# Side-chain changes in a minibinder against YedF

YedF is a sulfurtransferase-like selenium metabolism protein from Clostridia. The sequence used here may be a single domain of it.

Target sequence: MNGLRDRKLQGTQRDSDYYLGLTQPEGFSTQLEPQENLLLLVTAAGIGRGSEELGQLLMKKFFRALSEQGGLGKVIIFLNSGVYLTCAGSSVLEYLCELEKDGAQIFSCATSLEHYQLRELLCIGKILDVYGILDYLQKIPRVIYL

The site combined a helical surface with neighboring loops. Facing it was a 64-residue minibinder.

Starting binder: GYIELKDLKEDKLYPVLLRQDGDDYLTVFARKKDGKYTFYPGKSKEINIDISKYDEKDIKVIKQ

Predicted complex (target, then binder):
């Protein structure tokens, strides 16, 4: 442990469901490798414009590759048609489960789930409303938009 | 993460990935009630799944 830094800089572990980035636990002197927390904002079921089939294949390949890197430090928020990816029938559920197991936080937009009538088909992650999504966007400096 | 099928909470619905051939998974929902497992494809009527045909490694219950 780096003796100069107490993981409880704010003095407490947060009790909320979102991951805590304010304090650092003791005993392991783990500074994360040269990595920062990363927010992936996934706004469609496929990557890019063009063939829908290709865009969906690319999204699958992307999440497979991402799962091989590990989920630590990643927050992944699905909104709009991206919420299909966290629901039954999605080809990426296995990869999302591996990412979550490895420390990723996975969220789906409540409004989007309602719009597509997918609330009862959600398979992984938790639900955020617009205020929760905004909070993550404001506190995580690196954002990748898909 | 995953849990094991035997560890489902009573009368709670869980997504379950059932490995097919290769890298394909069938997604169903499972409910445990009074020692009996019932499977659903989503919002529709229950379906018959013979879970005994799957090895434990091919059944992945998504933790809720």
């Amino acid at each position: 442990m780096n003796g100069l830094r107490d993981r409880k800089l704010q003095g407490t572990q947060r009790d909320s469901d979102y991951y805590l980035g304010l304090t650092q636990p003791e005993g392991f002197s783990t500074q994360l490798e040269p990595q920062e927390n990363l927010l992936l904002l996934v706004t469609a079921a496929g990557i890019g414009r063009g063939s829908e089939e290709l865009g969906q294949l690319l999204m699958k390949k992307f999440f497979r590759a991402l799962s091989e890197q590990g989920g630590l430090g990643k927050v992944i928020i699905f909104l709009n048609s991206g919420v299909y990816l966290t629901c039954a029938g999605s080809s990426v559920l296995e990869y999302l489960c591996e990412l979550e197991k490895d420390g990723a936080q996975i969220f789906s937009c409540a409004t989007s789930l309602e719009h597509y009538q997918l609330r009862e088909l959600l398979c992984i992650g938790k639900i955020l409303d617009v205020y929760g999504i905004l909070d993550y966007l404001q506190k995580i400096p690196r954002v990748i938009y898909l | 993460g995953y849990i094991e099928l035997k560890d489902l909470k009573e009368d709670k619905l869980y997504p379950v990935l059932l490995r097919q051939d290769g890298d394909d998974y069938l997604t169903v929902f499972a409910r445990k009630k009074d020692g009996k497992y019932t499977f659903y494809p989503g919002k529709s009527k229950e379906i018959n799944i013979d879970i005994s045909k799957y090895d434990e490694k091919d059944i992945k219950v998504i933790k809720q």

The target's helical surface offered Leu93 and Cys97 among the acidic Glu94, Glu98 and Glu100. Close by were its Ala88–Ser91 loop and Glu120–Cys123 stretch.

All structures and binding outcomes here were computed, and none was tested experimentally. Each trial altered the incumbent, the best design up to that point, and was compared with it.

## Trial 1: Pro15→Phe and Thr27→Ser

Predicted affinity following Pro15→Phe and Thr27→Ser turned out much lower. Pro15, on the binder's first strand, had rested against target Cys123, and Thr27, on the second, against target Ala88. The variant could not be placed reliably. Phenylalanine may have been too bulky, but the paired changes left the cause open.

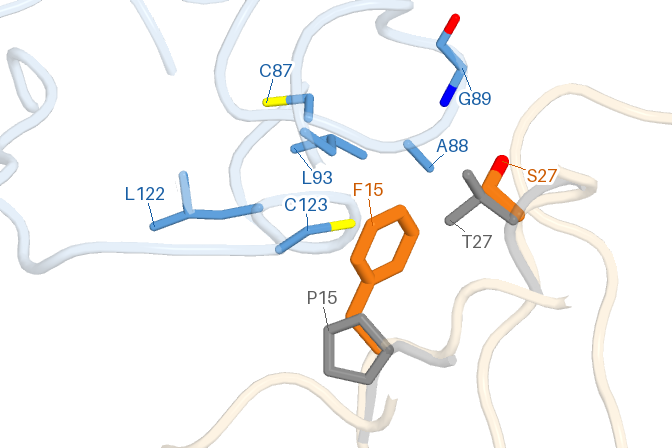
Pro15→Phe and Thr27→Ser overlaid on the earlier pose near target Ala88 and Cys123, with old side chains gray, new ones orange and target residues blue. The close-ups each come from a single predicted structure, whose polar contacts are dashed; the discussion ignores those that don't recur across predictions.

## Trial 2: Tyr2→His

The verdict on Tyr2→His was destabilizing for predicted binding. This binder loop residue had leaned on target Cys97, and with histidine no dependable pose emerged. A smaller, more polar ring probably covered that spot less well.

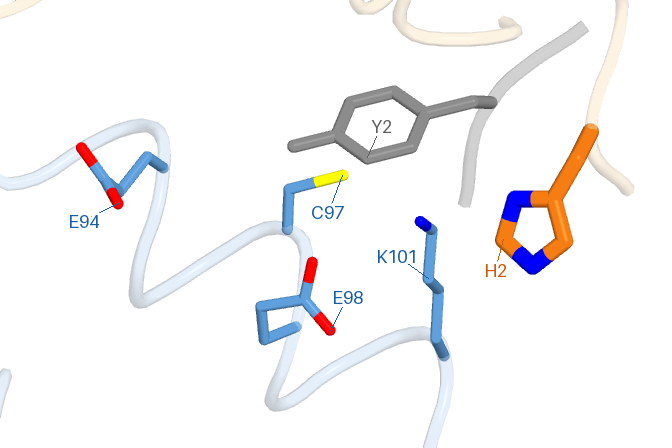
Tyr2→His beside target Glu94, Cys97, Glu98 and Lys101.

## Trial 3: Phe29→Tyr and Lys43→Pro

Between the incumbent and the variant with Phe29→Tyr and Lys43→Pro, the better predicted binder was the incumbent. Phe29, on the second strand, had met target Ala88, Leu121 and Cys123, while the binder loop's Lys43 had a salt bridge to target Glu120. The variant's placement was uncertain, perhaps because of a hydroxyl in a greasy patch, the lost charge, or both.

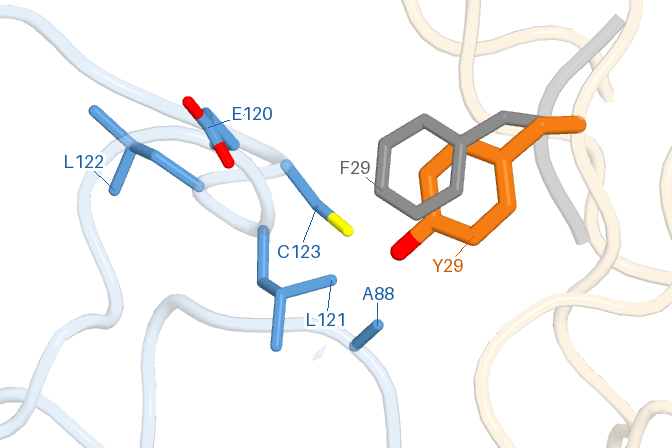
Phe29→Tyr overlaid on the earlier pose near target Ala88, Leu121 and Cys123.

## Trial 4: Tyr2→Trp

With Tyr2→Trp, computed affinity rose, and the variant became the incumbent. Tryptophan kept tyrosine's contact with target Cys97, reached Glu94 and hydrogen-bonded to Glu98. A broad ring bearing an NH donor seemed well suited to this acidic helix, although binder Ile62 lost touch with target Cys123.

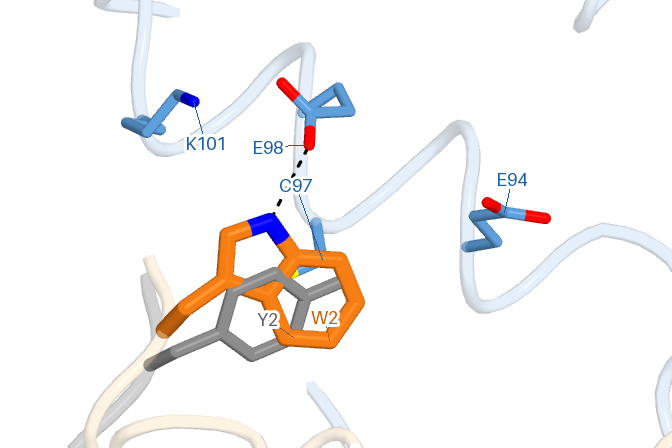
Tyr2→Trp beside target Glu94, Cys97 and Glu98.

## Trial 5: Pro15→Ser and Ile62→Leu

Pro15→Ser with Ile62→Leu was judged strongly destabilizing for predicted binding. Binder Pro15 had contacted target Cys123, and Ile62, on the fourth strand, target Cys97. No trustworthy pose remained. Either change could have spoiled a close nonpolar fit against these cysteines.

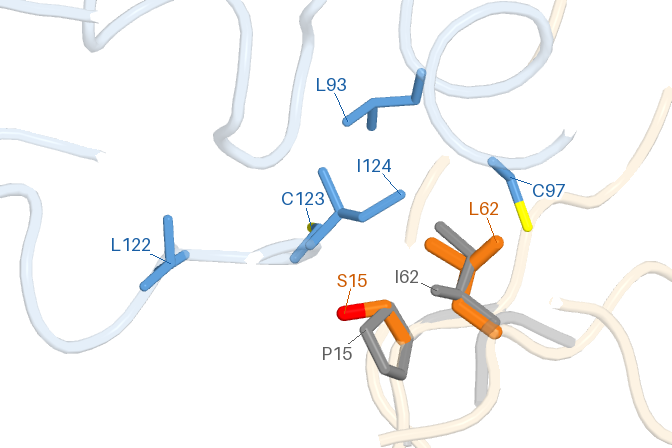
Pro15→Ser and Ile62→Leu overlaid on the earlier pose near target Cys97 and Cys123.

## Trial 6: Thr27→Ser and Asp55→Ser

Against the incumbent, the variant with Thr27→Ser and Asp55→Ser was the better predicted binder, and both changes were carried forward. Ser27 retained the contact with target Ala88 and added a hydrogen bond to the Gly89 backbone. Binder Tyr25 gained hydrogen bonds to the backbone of target Ser90 and Ser91, and binder Arg19 a salt bridge to target Glu94.

Losing a methyl group may have let the strand settle closer. Binder loop position 55 made no lasting target contact in either form. The result also pointed toward Phe15 as the trouble in trial 1.

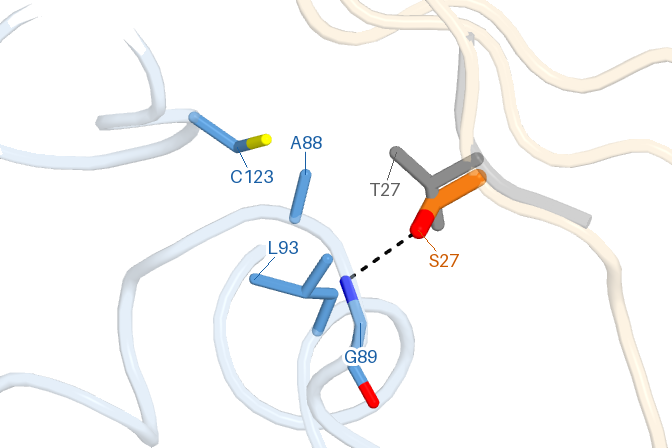
Thr27→Ser beside target Ala88 and Gly89.

## Trial 7: Pro41→Trp and Ser55→Asp

Modelled affinity after Pro41→Trp and Ser55→Asp came out higher, making this the new incumbent. Binder loop residue Pro41 had made no persistent contact, whereas tryptophan lay against target Ala88 and Leu121. Binder Phe29 gave up its own contact with Ala88. The restored Asp55 stayed off the interface, so added nonpolar coverage was the likelier explanation, though it was not tested alone.

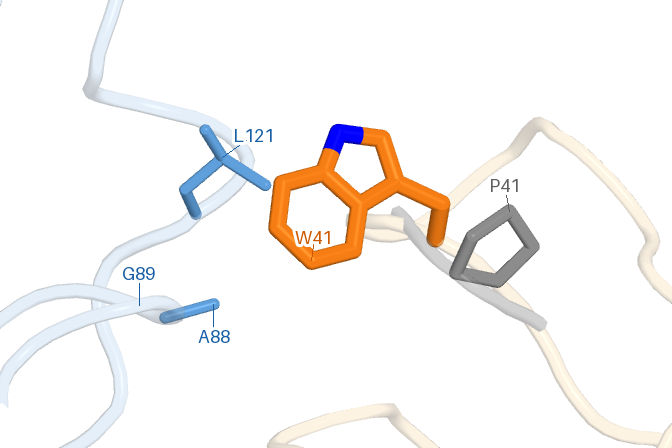
Pro41→Trp beside target Ala88, Gly89 and Leu121.

## Trial 8: Gly1→Tyr and Lys43→Asn

The computed verdict on Gly1→Tyr with Lys43→Asn was severely destabilizing for binding. The backbone of binder Gly1 had hydrogen-bonded to target Glu100, and Lys43 had lain along target Glu120. The variant found no convincing position. Crowding at the terminus or a shorter, uncharged residue 43 could have been responsible.

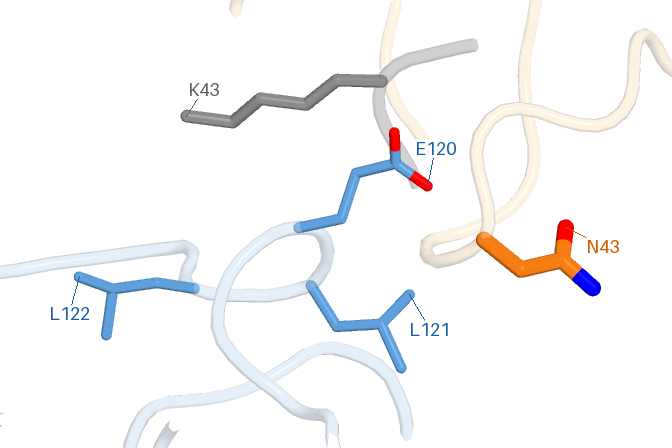
Lys43→Asn overlaid on the earlier pose near target Glu120, Leu121 and Leu122.

## Trial 9: Phe29→Leu and Ser44→Asp

Set beside the variant with Phe29→Leu and Ser44→Asp, the incumbent was by far the better predicted binder. Binder Phe29 had covered target Leu121 and Cys123, while loop residue Ser44 only grazed target Glu120. The new pose was unreliable. Leucine offered less surface, and aspartate may have repelled the glutamate.

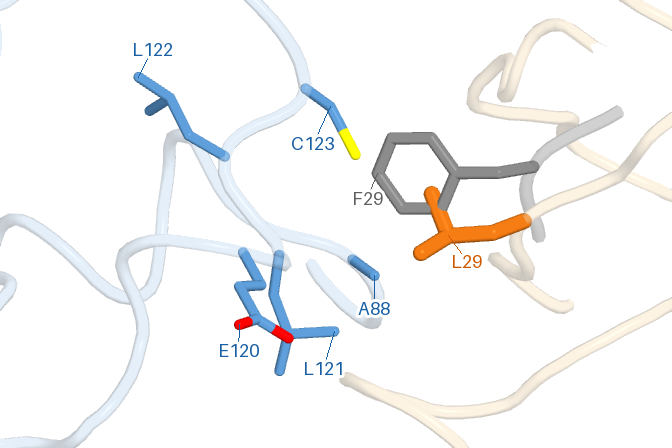
Phe29→Leu near target Leu121 and Cys123.

## Trial 10: Asp23→Asn and Lys43→Glu

Expected affinity following Asp23→Asn and Lys43→Glu fell sharply. Asp23, in a binder loop, had formed a salt bridge with the target's Lys60, and binder Lys43 had flanked target Glu120. No pose could be trusted. Neutralizing one charge and reversing the other plausibly hurt in both places.

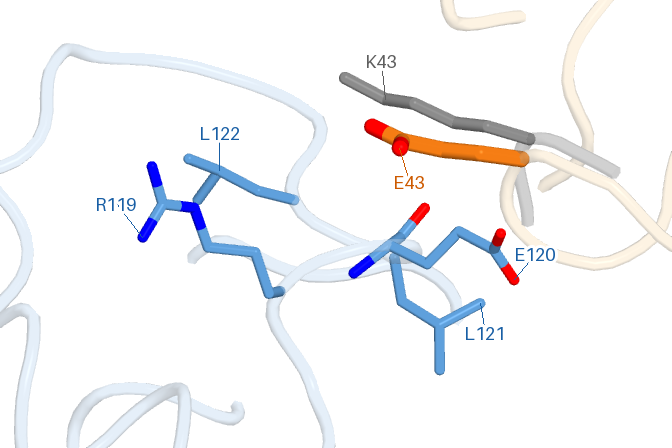
Lys43→Glu overlaid on the earlier pose near target Arg119 and Glu120.

## Trial 11: Ser27→Ala and Phe29→Tyr

Ser27→Ala with Phe29→Tyr registered as highly destabilizing for modelled binding, and the variant's position was unresolved. Alanine lacked the hydroxyl with which binder Ser27 could bond to target Gly89. Tyrosine added one where Phe29 had met target Leu121 and Cys123. Either could have caused the decline.

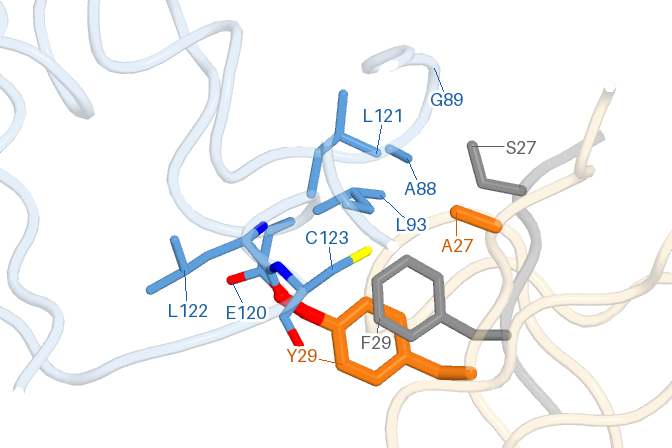
Ser27→Ala and Phe29→Tyr near target Ala88, Gly89, Leu121 and Cys123.

## Trial 12: Lys43→Arg and Ser44→Thr

Of the incumbent and the variant with Lys43→Arg and Ser44→Thr, neither was clearly the better predicted binder, so the incumbent stayed. Arginine kept lysine's contact with target Glu120 and hydrogen-bonded to the backbone of Glu120 and Leu122. Thr44 lost serine's faint touch on Glu120, and binder Trp41 left target Ala88 and Leu121. Gains and losses may have cancelled.

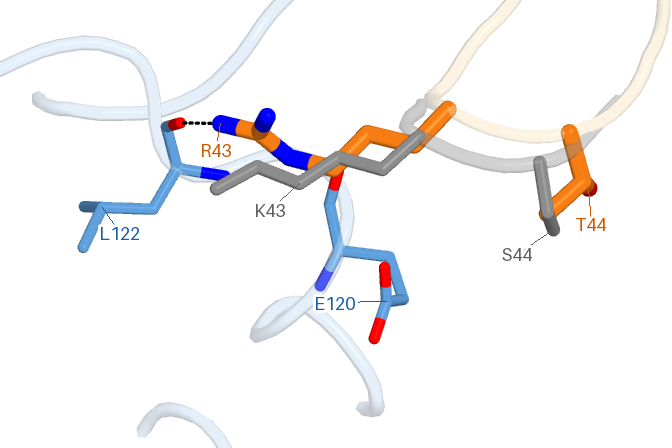
Lys43→Arg and Ser44→Thr beside target Glu120 and Leu122.

## Trial 13: Tyr25→Trp and Phe29→Ile

Predicted affinity after Tyr25→Trp and Phe29→Ile was far lower. Tyr25, on the binder's second strand, had hydrogen-bonded to the target backbone from Ser90 through Leu93 and nestled against Ser91 and Leu93. Phe29 had covered target Leu121 and Cys123. The variant had no credible pose, possibly because tryptophan could not reproduce those bonds or isoleucine could not replace a flat ring.

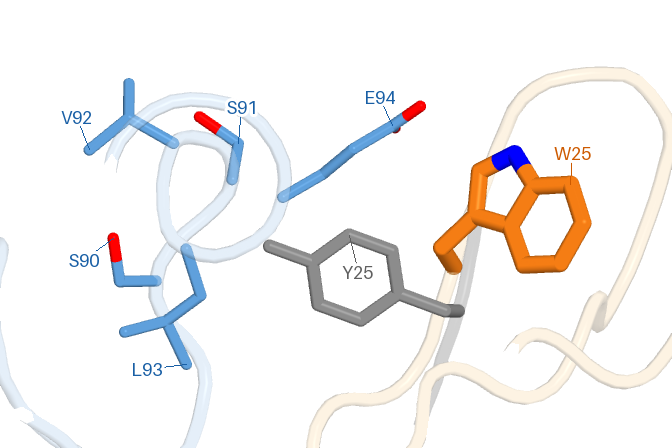
Tyr25→Trp near target Ser90, Ser91, Val92 and Leu93.

## Trial 14: Arg19→Asp and Tyr25→Phe

The verdict on Arg19→Asp with Tyr25→Phe was destabilizing for computed binding. Position 19, on the binder's first strand, lost its salt bridge to target Glu94 and made no steady replacement contact. Phe25 rested on Glu94 without tyrosine's bonds to the target backbone. Both polar losses probably mattered, in unknown shares.

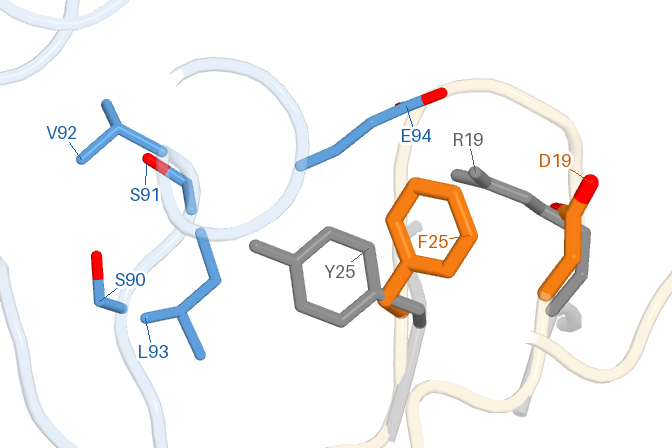
Arg19→Asp and Tyr25→Phe beside target Ser90 through Glu94.

## Trial 15: Ser44→Ala and Ile62→Val

Compared with the variant carrying Ser44→Ala and Ile62→Val, the incumbent was much the better predicted binder. Valine only brushed target Cys97 and Cys123, where isoleucine had sat against Cys97. Ala44 lost the marginal contact with target Glu120, and binder Trp41 again left target Ala88 and Leu121. Valine may have been too short, but the contacts did not fully explain so large a drop.

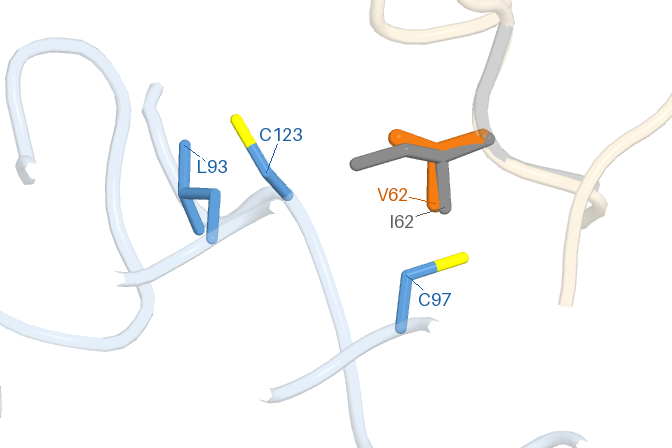
Ile62→Val beside target Leu93, Cys97 and Cys123.

## Trial 16: Pro15→Glu and Leu17→Tyr

Modelled affinity following Pro15→Glu and Leu17→Tyr dropped steeply. On the binder's first strand, Pro15 had touched target Cys123, and Leu17 target Leu93 and Glu94. The variant could not be positioned with confidence. A charge or a larger ring may have been hard to accommodate there.

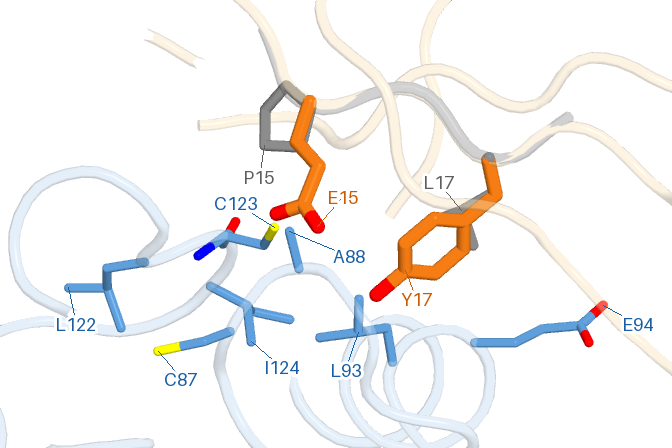
Pro15→Glu and Leu17→Tyr overlaid on the earlier pose near target Leu93, Glu94 and Cys123.

## Trial 17: Ser27→Thr

Ser27→Thr was rated strongly destabilizing for predicted binding. Threonine still touched target Ala88 but lost the hydrogen bond to Gly89, and binder Trp41 came away from target Ala88 and Leu121. This lone change isolated the value of serine in the incumbent. The extra methyl probably prevented a close approach to the target loop.

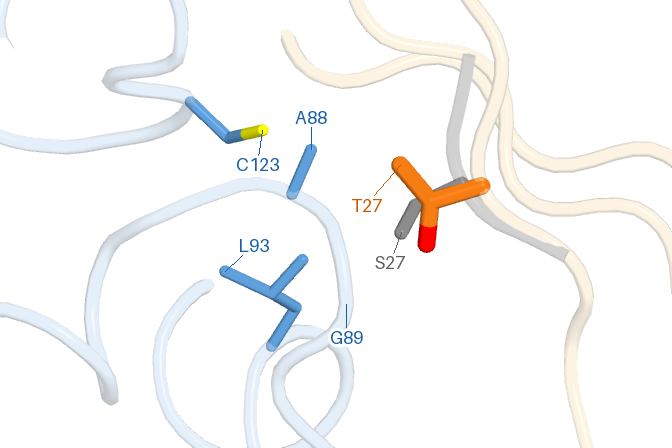
Ser27→Thr beside target Ala88 and Gly89.

## The final design

The best design came from trial 7 and differed from the start by Tyr2→Trp, Thr27→Ser and Pro41→Trp. Its predicted binding was far better, and its interface was modelled with confidence.

Final binder: GWIELKDLKEDKLYPVLLRQDGDDYLSVFARKKDGKYTFYWGKSKEINIDISKYDEKDIKVIKQ

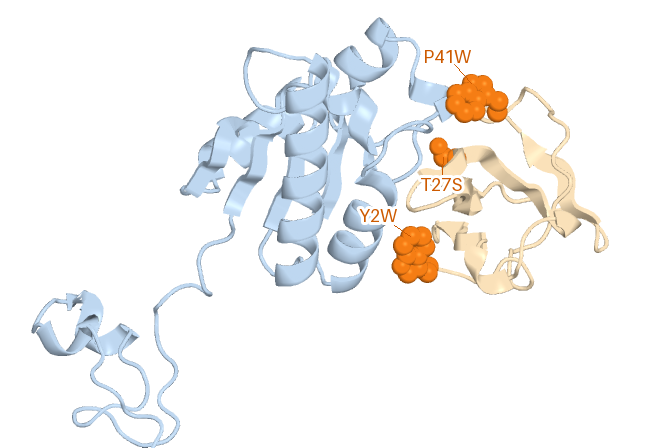
The whole final complex, with the target pale blue, the binder pale orange and side chains that differ from the start as orange spheres.

## What this target wants

The predictions favored tryptophan at binder position 2, spanning target Glu94, Cys97 and Glu98, and serine at 27, bonding to target Gly89. Single changes supported both and argued against His2 and Thr27.

The remaining preferences rested on paired changes and were less certain. The models favored Tyr25 for hydrogen bonding to the target's Ser90–Leu93 backbone. They also favored aromatic cover from Phe29 and Trp41 over target Ala88, Leu121 and Cys123, with the nonpolar Pro15, Leu17 and Ile62 around target Leu93 and the cysteines. Every variant that replaced Pro15, Leu17, Tyr25, Phe29 or Ile62 fared worse, even with similar side chains.

Finally, the predictions favored complementary charges: binder Arg19 opposite target Glu94, binder Asp23 opposite target Lys60, and lysine or arginine at 43 beside target Glu120. Removing or reversing those charges, or bringing an acid near either glutamate, went with weaker predicted binding.